Biochemist: The target is a bacterial winged helix-turn-helix transcriptional regulator: MTKSLVEKVYTYNKALSEPQRIKMMKIICSTEENTICVSDIARILNISQPAATKHLKILCDAGFIKRKRIGSNVFYTEDIATIEDYKKVLEYSFVQGFKPCRFGYDCDNCPYKETCA

The starting minibinder is: MKWSDDEEEAIEKLSSLVQQLQPAIIEMFRDARRSRDGRKRRERFREIFRSVLEKVFSLLEEFFS

Modelled complex:
């Protein structure tokens, strides 16, 4: 894993912190592959195509959706593996980053205070 | 496509919860291992973060399963 846990969570959270992008994900997940394009998304959400393109790029860069050109058309489909990775990364952050101190936070008597993890 | 009021509320809630996770995660990992006070702040944020995380998982399952 070459990207840090914090970097992955930051990227994922930023992508999903905007209500319009959550709506886009919901639309894309409810459609079949190779059916939804930027003009459809802009129409459904009542936003401009440039605004929709900007949001879709953020989702693509985070890996939540895949962009595919077929002829003159560009379609979007969800990447379920990334949604599952988001859940895993959040759960791992909770388990590893928030483990309670097994020494009662008594750092003066802790054998691990120099390398506490 | 028309979003129901309940759907709009759930979407806004998911967005807000995700926004809450970002700074809490960054701060906790940056400071979690340096001091006793940092560890106590992490433990308090852990309880809040767990509650928020459970809600996020529930909404993700509802929206994308």
């Amino acid at each position: 894993m070459t990207k840090s846990l914090v970097e992955k969570v930051y990227t994922y959270n930023k992508a999903l912190s905007e209500p319009q992008r959550i709506k886009m994900m919901k639309i894309i997940c409810s459609t079949e592959e190779n059916t939804i394009c930027v003009s459809d998304i802009a129409r459904i959400l009542n936003i401009s195509q440039p605004a929709a393109t900007k949001h879709l790029k953020i989702l693509c860069d985070a890996g939540f959706i895949k962009r595919k050109r077929i002829g003159s058309n560009v379609f979007y489909t969800e990447d379920i593996a990334t949604i599952e990775d988001y859940k895993k990364v959040l759960e791992y952050s909770f388990v590893q980053g928030f483990k309670p101190c097994r020494f009662g936070y008594d750092c003066d008597n802790c054998p691990y205070k120099e390398t506490c993890a | 496509m028309k979003w129901s009021d309940d759907e709009e509320e759930a979407i806004e809630k998911l967005s807000s919860l995700v926004q809450q996770l970002q700074p809490a995660i960054i701060e906790m990992f940056r400071d979690a291992r340096r001091s006793r006070d940092g560890r106590k702040r992490r433990e308090r944020f852990r309880e809040i973060f767990r509650s928020v995380l459970e809600k996020v998982f529930s909404l993700l399952e509802e929206f994308f399963s």

Structural biologist: Every structure and binding outcome here comes from computation rather than experiment.

Biochemist: Binder R46, in helix 2, rests against target F98. Tell me if R46L compromises binding.

Structural biologist: No, predicted binding is intact, at about the same level, so the starting design remains the running best. Leucine reaches target F94 as well as F98, but binder F29, F49 and R50 lose contact with target G97, F98 and F94, respectively. The gain and losses may cancel.

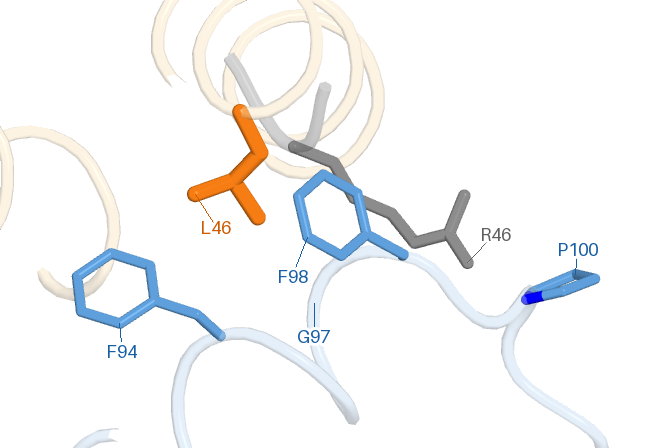
R46L is shown near target F94, G97, F98 and P100, with the old side chain gray, the new one orange and target residues blue. Here and below, any dashes link polar atoms that lie close in one sampled model; only those that persist from model to model count as bonds in the text.

Biochemist: Binder M1 grazes target I27 and I44, while V18, in helix 1, sits against target N13, L16 and S17. For M1Y+V18D, which way does binding move, if at all?

Structural biologist: Downward: predicted binding deteriorates sharply, and no reliable bound arrangement emerges. Burying a charged aspartate in place of valine is a plausible cause, though the two substitutions aren't separated.

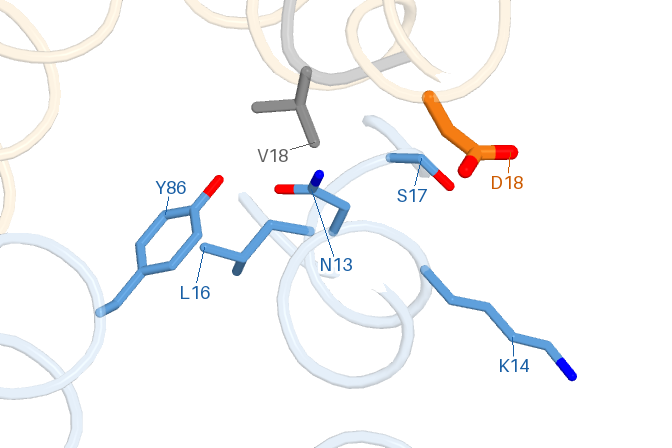
V18D is overlaid on the earlier design's pose near target N13, L16 and S17.

Biochemist: Binder S15, in helix 1, hydrogen-bonds to the backbone of target S17 and touches P19. Is the S15M mutant a poorer binder than the running best?

Structural biologist: Yes, it is predicted to be poorer. Its placement is uncertain, so I can only infer that methionine is too long for a spot so near the target's backbone.

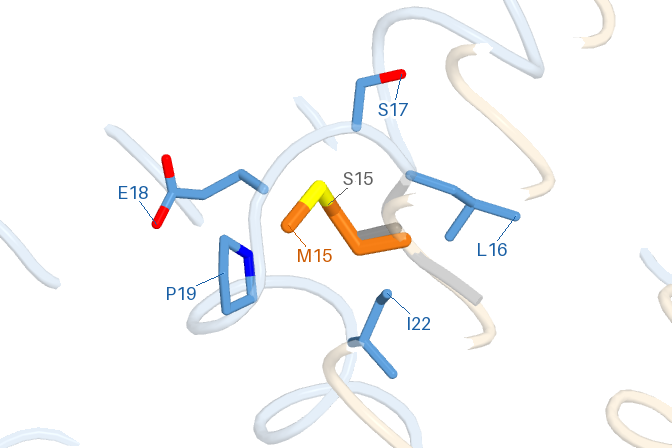
S15M is shown beside target S17, E18, P19 and I22.

Biochemist: In helix 2, binder L53 contacts target L90 and F94, and binder L60 contacts target Y86 and K87. Does L53M+L60W bind more tightly than the running best?

Structural biologist: No, less tightly in the prediction, with no dependable pose. The bulky tryptophan may crowd the target helix, but either substitution could be responsible.

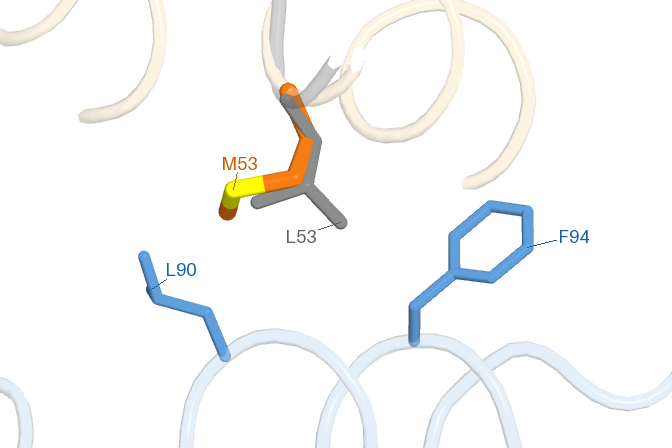
L53M is superimposed on the earlier design's pose beside target L90 and F94.

Biochemist: Binder V56, also in helix 2, only brushes target L90. Does V56A retain less affinity than the running best?

Structural biologist: Yes, it is expected to retain less, and it cannot be placed with confidence. That faint contact hardly explains the loss; perhaps valine supports the packing between the binder's own helices.

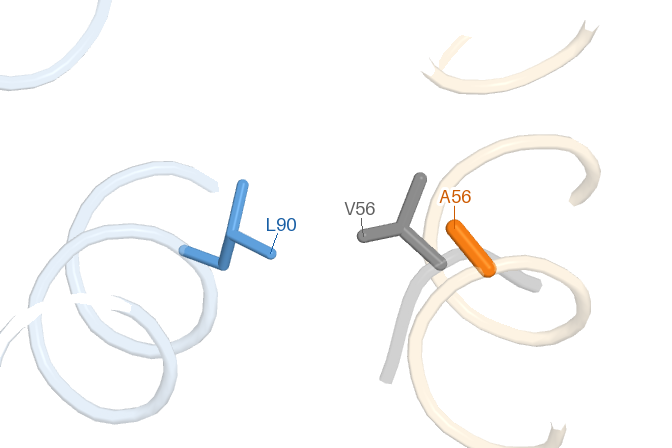
V56A is shown next to target L90.

Biochemist: Binder W3, in the opening loop, lies against target K23, K26 and I27, and binder R50, in helix 2, against target F94. Is binding better with W3F+R50G?

Structural biologist: Yes, predicted binding is better, and this becomes the running best. Phenylalanine keeps tryptophan's partners, glycine scarcely reaches target F94, and binder F49 loses target F98. These contacts don't explain the gain. A smaller ring may fit more easily, or removing arginine may ease crowding, but neither substitution can be credited alone.

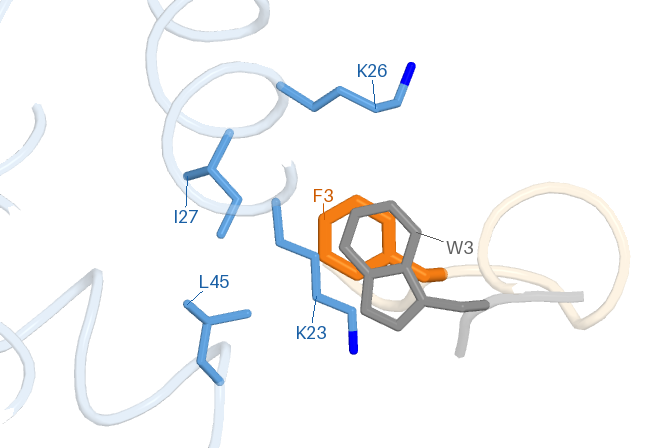
W3F is shown among target K23, K26, I27 and L45.

Biochemist: Binder F3 now meets target K23, K26 and I27, while R39, in the binder's helix 2, has no stable partner on the target. Tell me if F3Q+R39Y compromises binding.

Structural biologist: Yes, modelled binding is compromised. Binder Y39 reaches target P100 and Y105, and binder E7 gains a salt bridge to target K26. However, Q3 makes no lasting contact, and binder F29 loses target G97. Losing the ring against isoleucine and the lysines' hydrocarbon stems probably outweighs the gains.

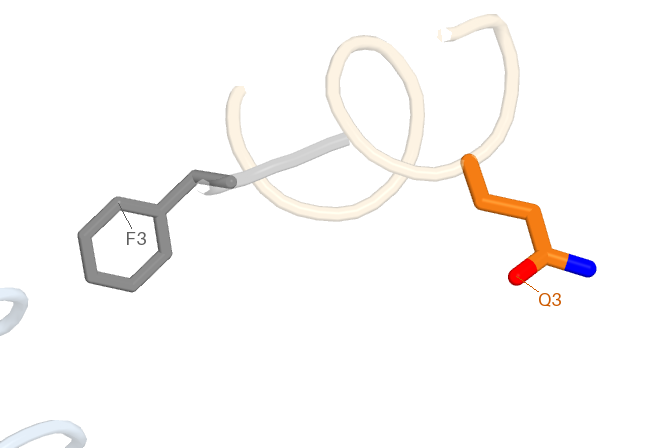
F3Q is shown with the old binder overlaid on the new pose, with no target residue near enough to draw.

Biochemist: Binder E61, late in helix 2, leans on target K87 and forms a salt bridge with it. For E61Y, what is the direction of any change in binding?

Structural biologist: Downward: computed binding deteriorates. Tyrosine only skims K87, binder Q22 loses its hydrogen bond to target N13, and binder F29 loses target G97. The charge pair likely matters, and a neutral ring cannot reproduce it.

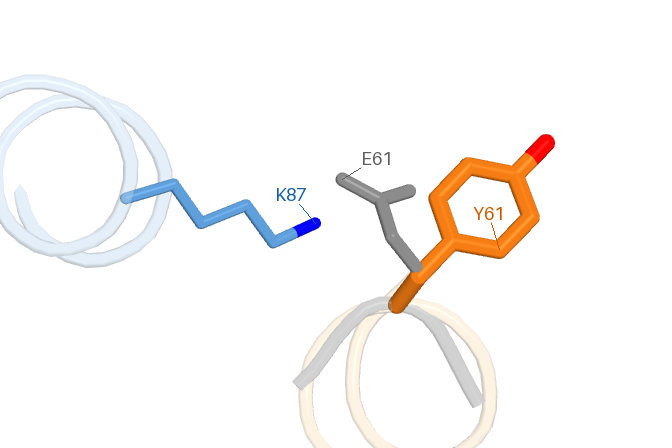
E61Y is shown beside target K87.

Biochemist: Binder L21, in helix 1, touches target L90. Is L21K a poorer binder than the running best?

Structural biologist: Yes, far poorer by prediction, with no trustworthy pose. Lysine probably puts an unpaired charge into hydrophobic packing, which could disturb the interface or the binder's core.

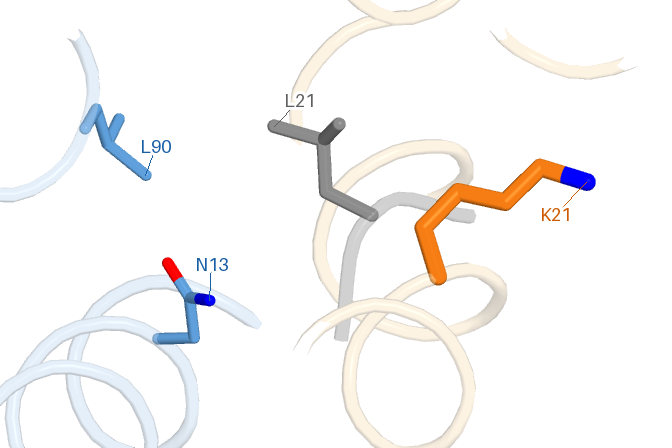
L21K is shown near target N13 and L90.

Biochemist: Further along helix 1, binder I26 lightly touches target V6 and Y10. Does I26F bind more tightly than the running best?

Structural biologist: No, about as tightly in the model, so isoleucine stays. Phenylalanine settles against target V6 while binder F29 loses that contact, suggesting that one ring merely takes over from another.

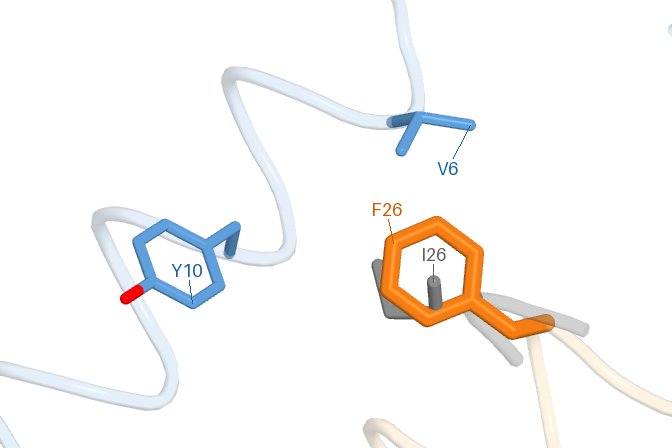
I26F is shown with target V6 and Y10.

Biochemist: Binder L53 still rests on target L90 and F94. Does L53K retain less affinity than the running best?

Structural biologist: No, it is predicted to hold more, and becomes the running best. Lysine stays against target F94 and adds a salt bridge to E91. Its stem probably stands in for leucine while its tip finds a complementary charge. Elsewhere, binder S15 trades its hydrogen bond to target S17 for simple packing, and binder R33 touches target C116. Target E91 loses binder F57 and now lies near binder E54, a possible repulsion.

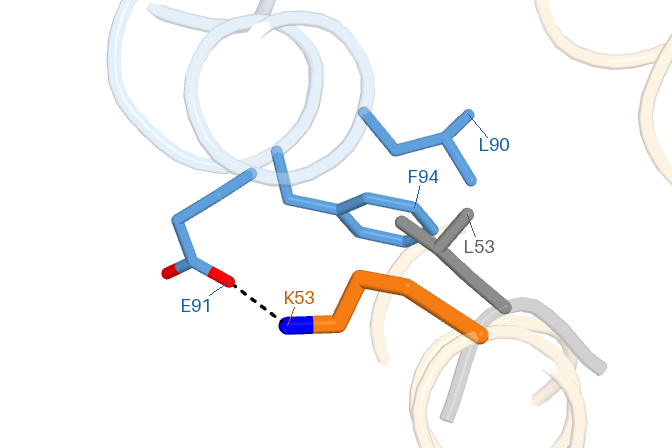
L53K is shown with target L90, E91 and F94.

Biochemist: In this running best, binder R46 has no consistent contact with the target. Is binding better with R46V?

Structural biologist: Yes, it is computed to be better, and R46V is carried forward. Valine meets target F94, while binder I25, F29 and A32 gain contact with target F98. A compact hydrophobic side chain may let helix 1 close around F98. Leucine also reaches F94 without a benefit, perhaps because it is longer, or because that mutant still has R50 and L53.

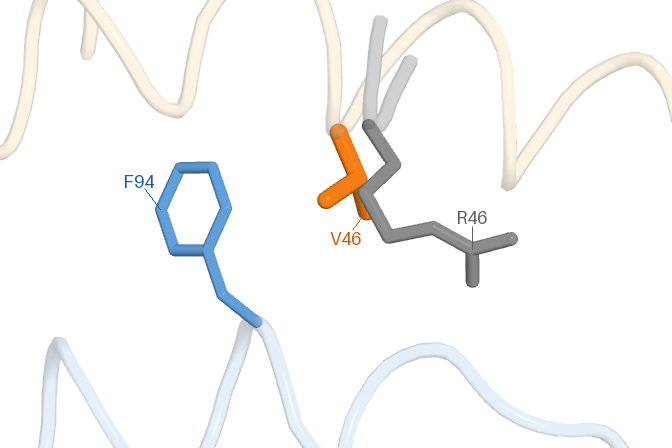
R46V is shown next to target F94.

Biochemist: Binder S15 now sits against target S17 and P19, and binder E47, in helix 2, has no regular target partner. Tell me if S15A+E47M compromises binding.

Structural biologist: No, predicted binding is essentially unchanged, and the running best stands. Alanine keeps target P19 but not S17, and methionine finds no steady partner. Given the S15M result, small size seems more important at binder position 15 than the hydroxyl.

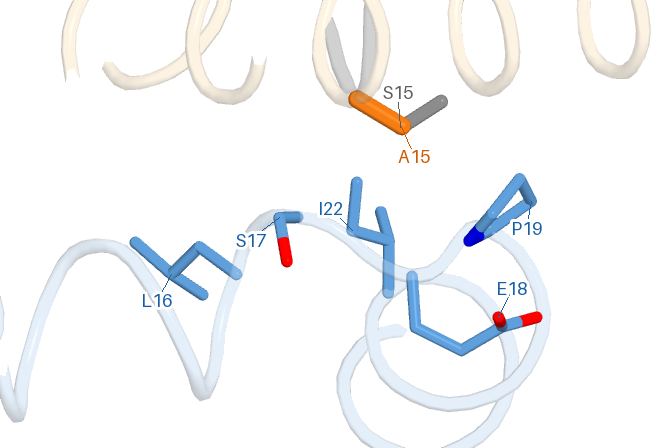
S15A is shown beside target S17, E18, P19 and I22.

Biochemist: Binder G50 just grazes target F94, while binder K53 touches target L90 and F94 and pairs with E91. For G50E+K53R, which way does binding go, if either?

Structural biologist: Downward: modelled binding deteriorates greatly. Arginine keeps the salt bridge but loses the hydrophobic packing, and glutamate has no stable contact. Binder I25 and F29 leave target F98, and binder S35 loses its hydrogen bond to target Y105, although binder V46 gains F98 and S15 regains its bond to target S17. Glutamate may be unwelcome near F94, or arginine's broad tip may fit poorly; the two effects aren't separated.

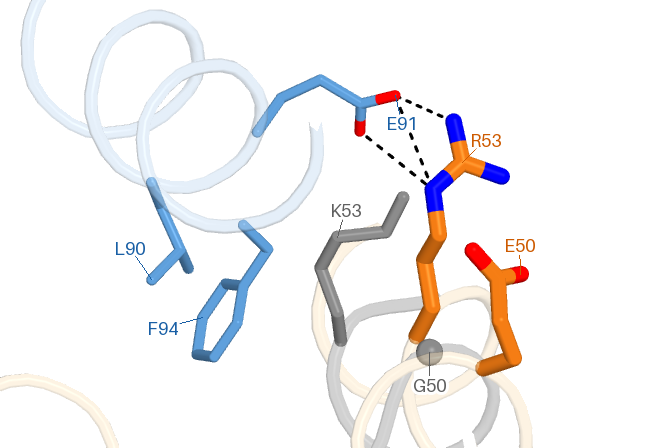
G50E+K53R is shown near target L90, E91 and F94.

Biochemist: Binder S35, in the loop between the helices, hydrogen-bonds through its backbone to target Y105. Is S35P a poorer binder than the running best?

Structural biologist: No, it is predicted to be roughly equivalent, and isn't kept. Proline loses that bond, binder R36 leaves target Y105, and binder R42 loses both target P100 and a hydrogen bond to the F98 backbone. These peripheral contacts may contribute little, or a stiffer loop may compensate.

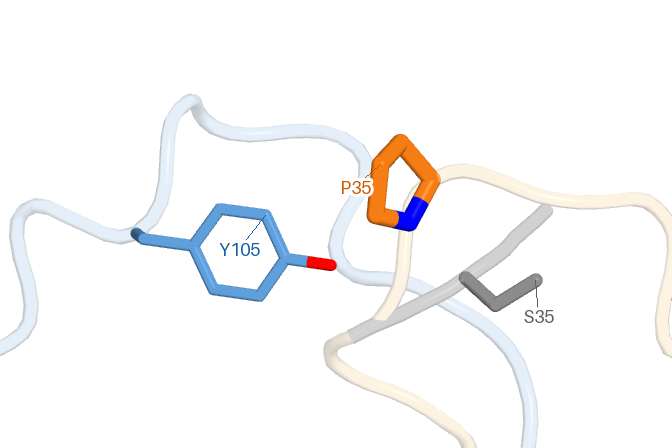
S35P is shown near target Y105.

Biochemist: Binder A32, late in helix 1, contacts target F98, and the binder's loop residue R36 contacts target Y105. Does A32Y+R36F bind more tightly than the running best?

Structural biologist: No, it is expected to bind less tightly. Neither new ring finds a lasting partner. Binder M28 gains target S93 and G97, but target F98 loses binder I25 and F29 and its backbone hydrogen bond from binder R42. Tyrosine may be too large for the cluster around F98, though R36F could contribute.

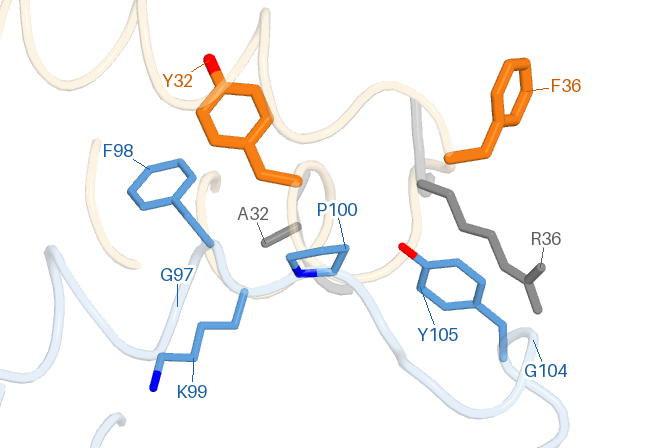
A32Y+R36F is shown near target G97, F98, P100 and Y105.

Biochemist: Which design is best overall?

Structural biologist: The one carrying W3F+R46V+R50G+L53K, which has a confidently modelled interface and is predicted to bind far better than the start: MKFSDDEEEAIEKLSSLVQQLQPAIIEMFRDARRSRDGRKRRERFVEIFGSVKEKVFSLLEEFFS

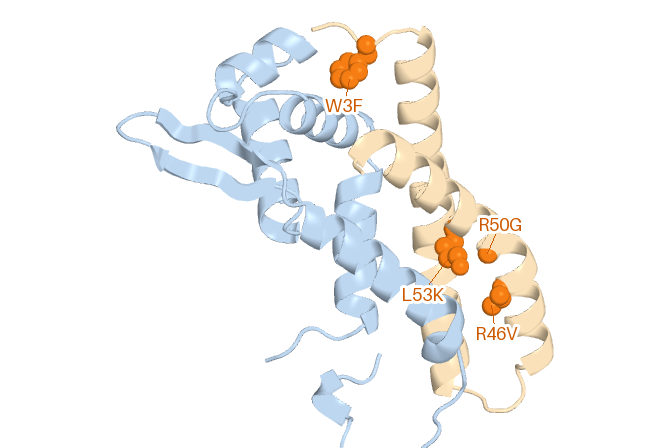
The whole final complex is shown with the target pale blue, the binder pale orange and the side chains that differ from the start as orange spheres.

Biochemist: What does this target want from a binder?

Structural biologist: The predictions favor a hydrophobic face across both helices, edged with matched charges. At one end, that means an aromatic ring at binder position 3 against target K23, K26 and I27, with binder I11, L14, F63 and F64 covering the area around target I22 and K26. In the middle, they favor a small residue at binder position 15 and aliphatic side chains at 18, 21, 56 and 60, while binder Q19 and Q22 hydrogen-bond to the target's backbone. Around target F94 and F98, they favor compact binder residues, A32, V46 and G50, alongside I25, F29, F45 and F49. Binder E8, K53 and E61 pair with target K23, E91 and K87, respectively.

They disfavor unpaired charges at binder positions 18 and 21, extra bulk at 15, 32 and 60, the G50E+K53R combination, and losing the ring at 3 or the acid at 61. The preferences at 3, 18, 32, 50 and 60 are less certain, because they rest on paired substitutions.